# Fitting a minibinder to the strands and loops of Imm1

This site on the immunity protein Imm1 from Microlunatus parietis posed a mixed chemical problem. Leucines, prolines and glycines lay among acidic and basic side chains, so a binder had to cover nonpolar surface while accommodating charges and exposed backbone.

Target sequence: MVEAWWQHGAASILSTAGDVDTMIDSMVRSGADYSVASLTCPDRPTLPSGLPDHELRIAALCTRGGILYGGPADGEDGTWYAVGTLADEPPVEYFHLGKDEEWPADSLVPIDLVRAAVKDFMINGGERPTGVEWRPWPG

Starting minibinder, 70 residues: GEVELVREATLRDEDGRVRMRVFEYRDGDDYYYRVILYDDDGNVSYVRTRRASSNSWDTYLLKRILNYYN

Here is the predicted structure of the unmutated complex.
């Protein structure tokens, strides 16, 4: 089960692949101000700071988006983004709860990769998704 | 070079009590990020400082907090 924060008020709770698609479709319909979602598996531990030990952060706007994972992967603790496959397209401006977020210029992927990554994250209990190439987040 | 405070953020609970402070320091070309946590009585319960060149998840979280509040 995944808890997703992309709008005010309450988290979306994701338990099925259909829940993932419904949420992403809702994000796209809601427009740019709601184009970023913060996803966690609530059963996982927290850091000493009380913050989550992992996060899948996604962007979804129109037919495109981005994927960011923070937490343990490949035997290390890190922050990575999925390498974009849409290098010739103009940059997309994303917002989380109306606040702009900078994403790497080379992070643009088709939205179907975003859907797949969230489904993989949900099935694997919050592990970094497979099926994309990961690059360290630029500091 | 002297260490310079670049950015800071203070996070409070619903009662207005300070729970977390986050700092970004610069020492020459190096950046450092510091977090301080406070318990229910207002005492410091946790302190950690990390170099910005670390790509660790907790360093990213501190940068995101600073970006949100600045």

All structures and outcomes here were computed from models of the interface, and none was measured. Each trial mutated the baseline, meaning the best design up to that point.

## The helix face

Trial 1, Y60->L + R64->H, was predicted to diminish binding. On the binder's helix, Y60 had rested against target L68, T79 and W137, while R64 had formed a salt bridge with target E55 despite lying near the positive target R57. The variant could not be placed reliably. Losing the aromatic ring, the salt bridge or both may have been responsible.

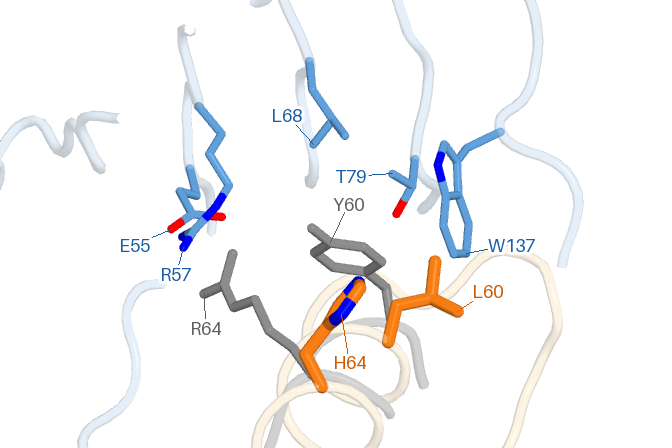
Y60->L + R64->H near target E55, R57, L68, T79 and W137, with old side chains gray, new ones orange and target residues blue. In every panel, a dashed line is a polar contact in that particular model; the description keeps to bonds found in a majority of the models.

Trial 2, W57->R + L61->V, underperformed in silico. Binder W57 had covered target D53, H54, E55, G70 and G71 and hydrogen-bonded to the backbone of target P52, while binder L61 had touched target L51. No dependable binding geometry emerged. Arginine might seem suited to the nearby acids, but glycines expose a flat surface that a ring probably covers better. The shorter valine could also have contributed.

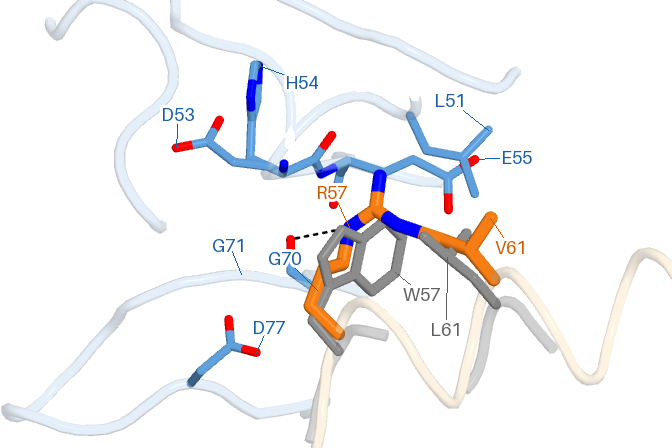
W57->R + L61->V beside target L51, D53, H54, E55, G70, G71 and D77.

In trial 3, D58->E improved predicted binding. The binder's aspartate had sat close to the like charge of target D77. Glutamate, one methylene longer, instead lay against target L47 and hydrogen-bonded to target S49, apparently exchanging a repulsion for useful contacts. Binder M20 and I65 also reached target L51, and binder L61 reached target P52. E58 entered the baseline.

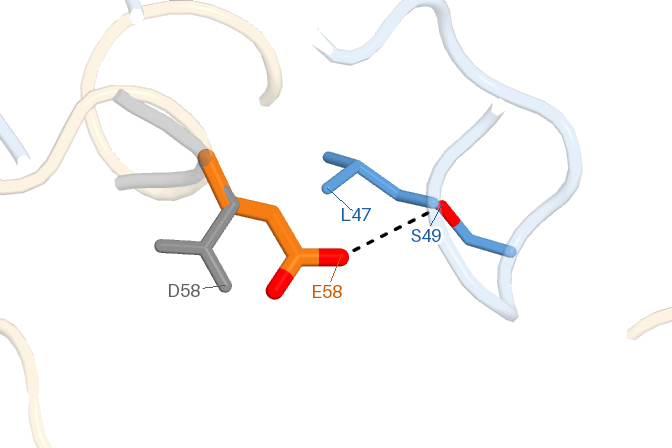
D58->E with target L47 and S49.

Trial 4, Y60->T, scored below the baseline. Threonine touched and hydrogen-bonded to target T79 but lacked the tyrosine's contacts with target L68 and W137, and binder L61 came away from target P52. The new polar bond seemed insufficient to replace the ring's coverage.

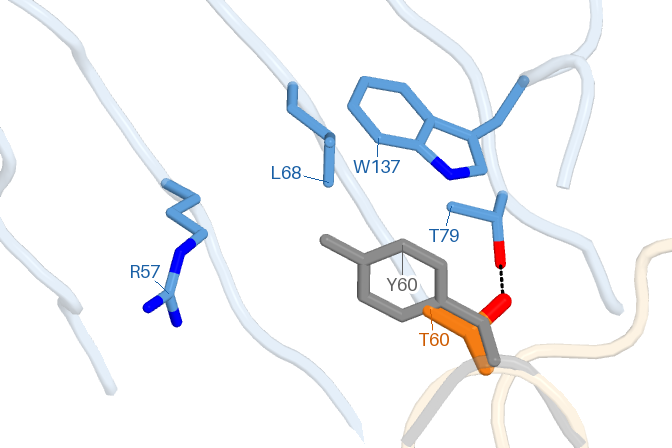
Y60->T among target R57, L68, T79 and W137.

## The sheet, the helix and the connecting loop

Trial 5, L37->S + I65->T, was predicted to boost binding. On the binder's third strand, L37 had simply leaned on target S49, whereas serine kept that contact and added a hydrogen bond to its backbone. In the helix, threonine gave up the isoleucine's contact with target L51. Binder M20 also met target S49, and binder K63 recovered a hydrogen bond to the backbone of target G139 seen in the starting design. The serine's bond was a plausible source of the gain, although neither mutation was tested alone. Both were carried forward.

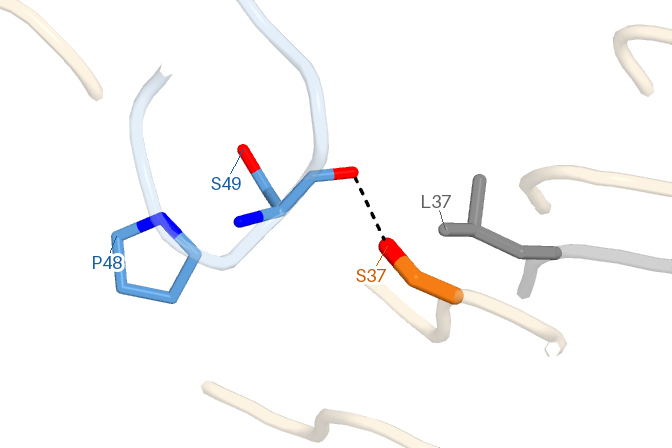
L37->S next to target P48 and S49.

In trial 6, Y60->P greatly reduced predicted binding. The ring that had met target L68, T79 and W137 was gone, and the modelled complex was uncertain. Proline has no backbone amide hydrogen to donate within a helix, so distortion may explain why it cost more than threonine.

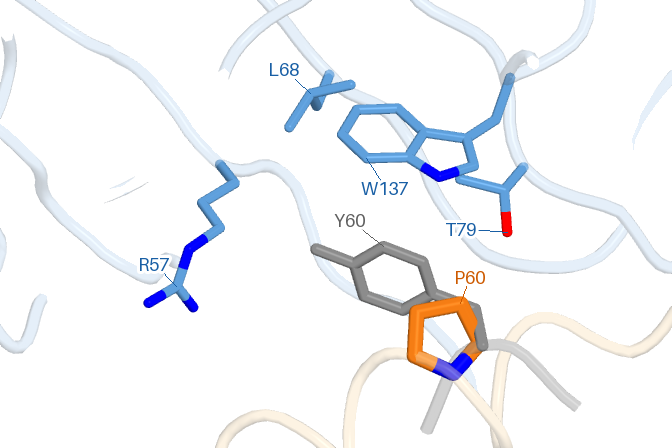
Y60->P with target R57, L68, T79 and W137.

Trial 7, S56->R, scored far below the baseline. This serine in the binder's loop had only grazed target D77, G78 and T79, and the arginine variant had no trustworthy placement. Although target D77 offered an opposite charge, there may have been too little room for so long a side chain.

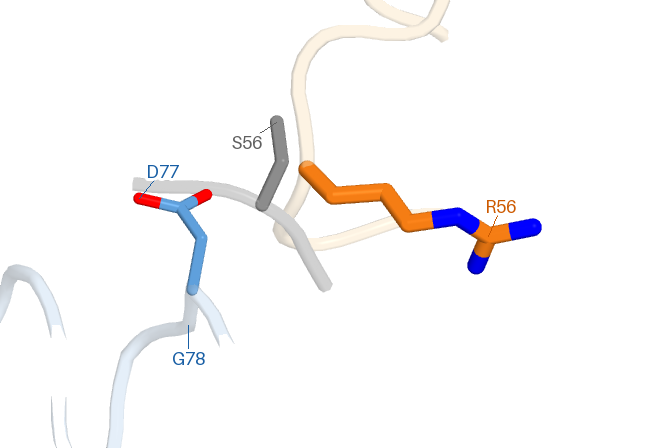
S56->R, laid onto the earlier design's pose, near target D77 and G78.

Trial 8, Y46->E + Y68->K, was predicted to bind much worse. Y46, on the binder's fourth strand, had covered target P48 and S49, while Y68 on its helix had brushed target K99. The new contacts could not be modelled with confidence. Glutamate would probably cover a proline poorly, and lysine might repel target K99, but the two effects could not be separated.

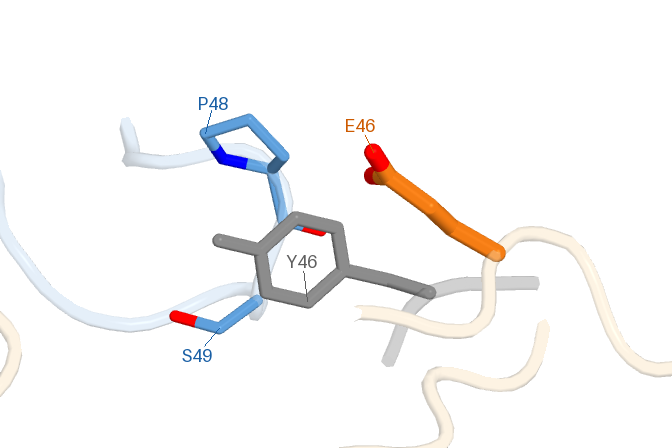
Y46->E beside target P48 and S49.

Trial 9, N55->P + Y60->V, underperformed in silico by a wide margin. Binder N55 had hydrogen-bonded to the backbone of target T79 through both its backbone and its side chain, whereas proline only skimmed target D77. Valine kept contact with target T79 but missed L68 and W137. New contacts from binder W57 to target T79 and from the backbone of binder N67 to target K99 evidently did not compensate.

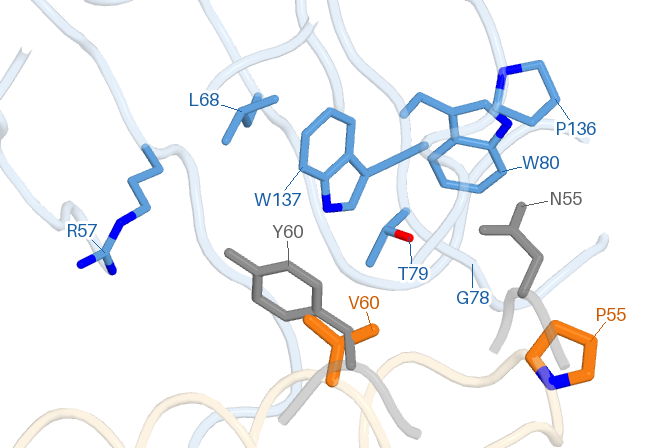
N55->P + Y60->V amid target R57, L68, G78, T79, W80, P136 and W137.

## The second strand and the C-terminal part of the helix

Trial 10, F23->L + T65->I, outperformed the baseline in silico. Position 23, on the binder's second strand, had no lasting contact with the target before or after. The restored I65 again met target L51, a natural pairing of aliphatic side chains. Binder V35 gained contact with target S49, while binder S37 stopped packing there but kept its hydrogen bond, and binder Y60 lost target L68. The result suggested that threonine had not driven the gain in trial 5, although an indirect benefit from L23 remained possible. Both mutations joined the baseline.

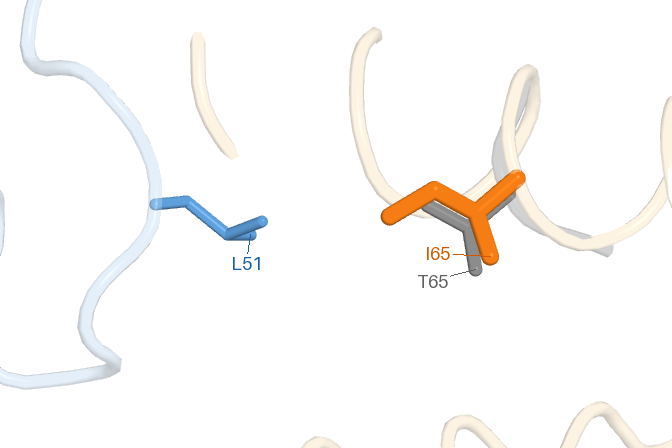
T65->I with target L51.

In trial 11, Y25->L + Y68->F left predicted binding essentially unchanged. Neither residue at binder position 25 engaged the target consistently. Binder F68 kept the backbone hydrogen bond to target K99, but its packing shifted from that lysine to target L97, perhaps an even exchange. The mutations were not retained.

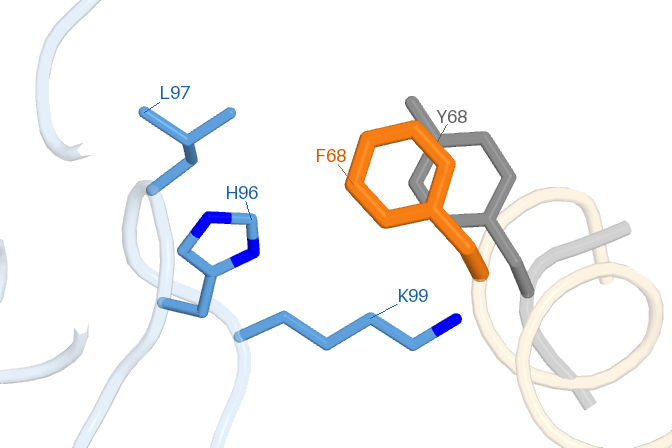
Y68->F near target H96, L97 and K99.

## The aromatic contacts and the adjoining loop

Trial 12, Y60->T + Y68->F, was predicted to bind worse. Binder position 60 exchanged packing against target T79 and W137 for a hydrogen bond to T79. Binder F68 made only glancing contact with target K99, where the tyrosine had supplied packing and a backbone bond. Since Y60->T alone had been unfavorable in trial 4, it was the likelier cause.

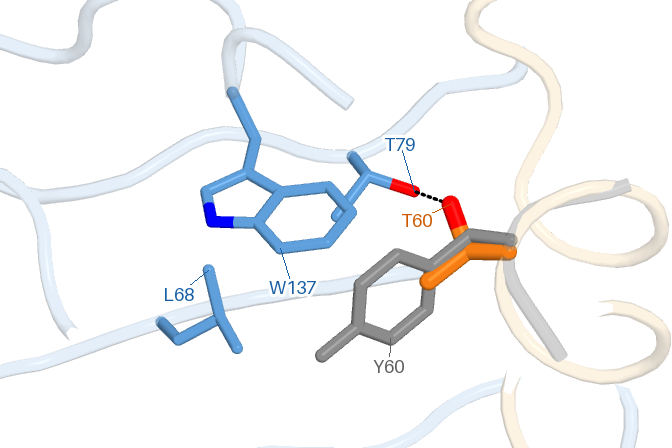
Y60->T beside target L68, T79 and W137.

In trial 13, Y46->M sharply reduced predicted binding. Methionine held the tyrosine's contact with target S49 but lost target P48, which binder R48 touched instead. Aromatic faces often stack well against proline rings, and a flexible chain was probably a poor substitute.

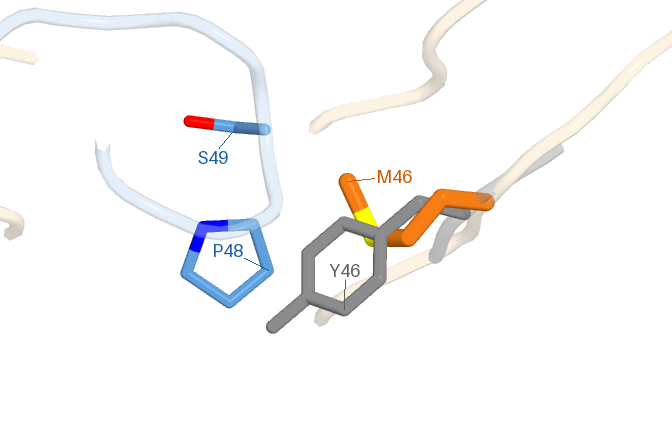
Y46->M with target P48 and S49.

Trial 14, W57->F, scored about level with the baseline and was not adopted. Phenylalanine lost the hydrogen bond to the backbone of target P52, yet still covered target D53, H54, E55, G70 and G71 and kept the backbone bond to target D77. Binder Y60 also regained target L68. Aromatic coverage therefore seemed more important here than the indole's hydrogen bond.

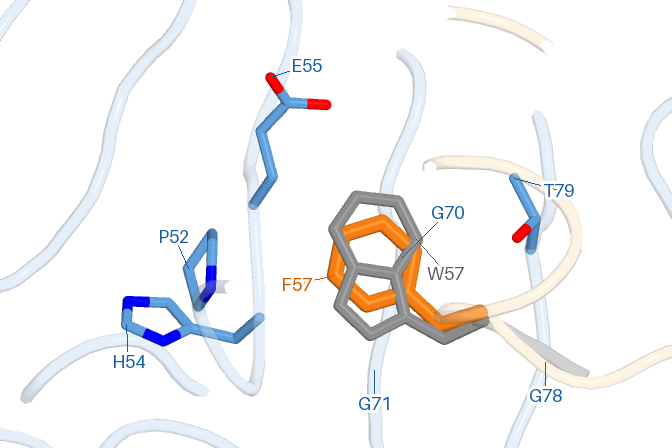
W57->F among target P52, H54, E55, G70, G71, G78 and T79.

Trial 15, Y46->L, was predicted to diminish binding. Leucine touched target P48 and S49 just as tyrosine had, so the contacts alone did not explain the drop. A flat ring may have fitted more closely, while keeping target P48 may have made leucine less costly than methionine.

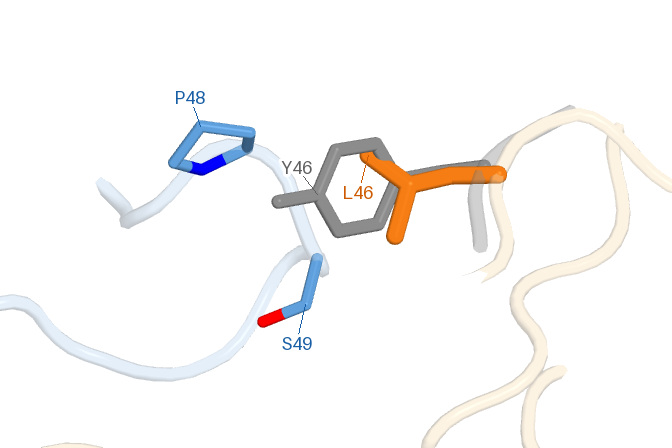
Y46->L next to target P48 and S49.

Trial 16, N55->S, made no appreciable difference to predicted binding, and the baseline stood. By then binder N55 no longer showed its earlier hydrogen bonds and only brushed target D77, G78, T79 and P136. Serine lightly touched the same residues apart from P136, so there was apparently little to lose.

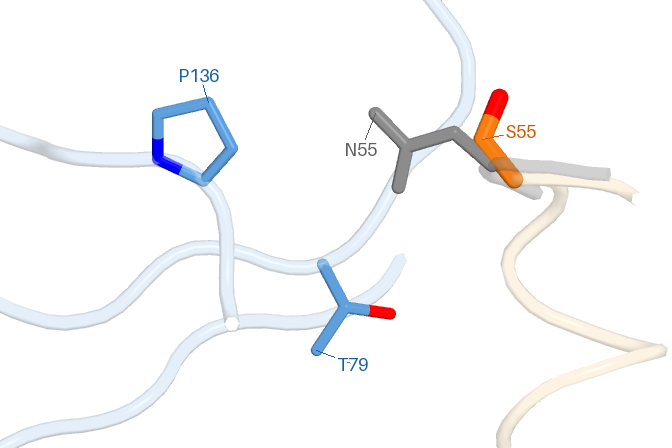
N55->S near target T79 and P136.

## The whole interface

The best design came from trial 10 and scored far above the start in silico. It carried F23->L + L37->S + D58->E, with position 65 back at its original isoleucine, and its interface was predicted with confidence.

Final sequence: GEVELVREATLRDEDGRVRMRVLEYRDGDDYYYRVISYDDDGNVSYVRTRRASSNSWETYLLKRILNYYN

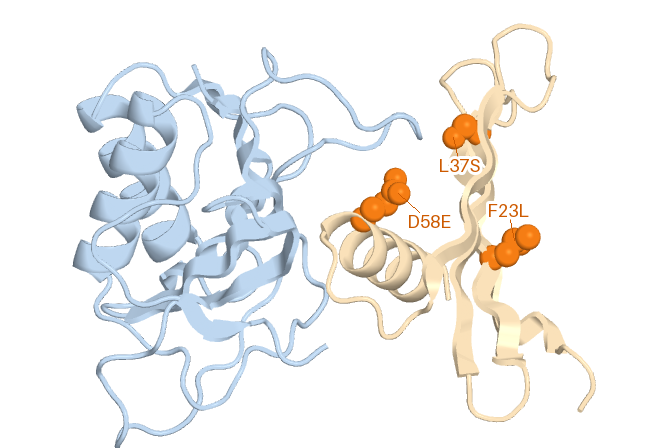
The final complex, with the target pale blue, the binder pale orange and side chains that differ from the start as orange spheres.

The predictions favored a binder built around aromatic side chains at positions 46, 57 and 60. Tyrosine was preferred at 46, against target P48 and S49, and at 60, against target T79 and W137. At 57, either tryptophan or phenylalanine suited the surface around target G70 and G71.

Around those rings, the favored design gave target S49 hydrogen-bonding partners in binder S37 and E58, and surrounded target L51 with the nonpolar binder residues M20, L61 and I65. It also kept the salt bridge from binder R64 to target E55, whose contribution was never isolated.

The models argued against non-aromatic replacements at binder positions 46 and 60, proline at 60 within the helix, a bulky arginine at 56, and a short aspartate at 58 near target D77. Arginine at 57, proline at 55 and lysine at 68 also looked unfavorable on the binder, though each was seen only alongside another mutation.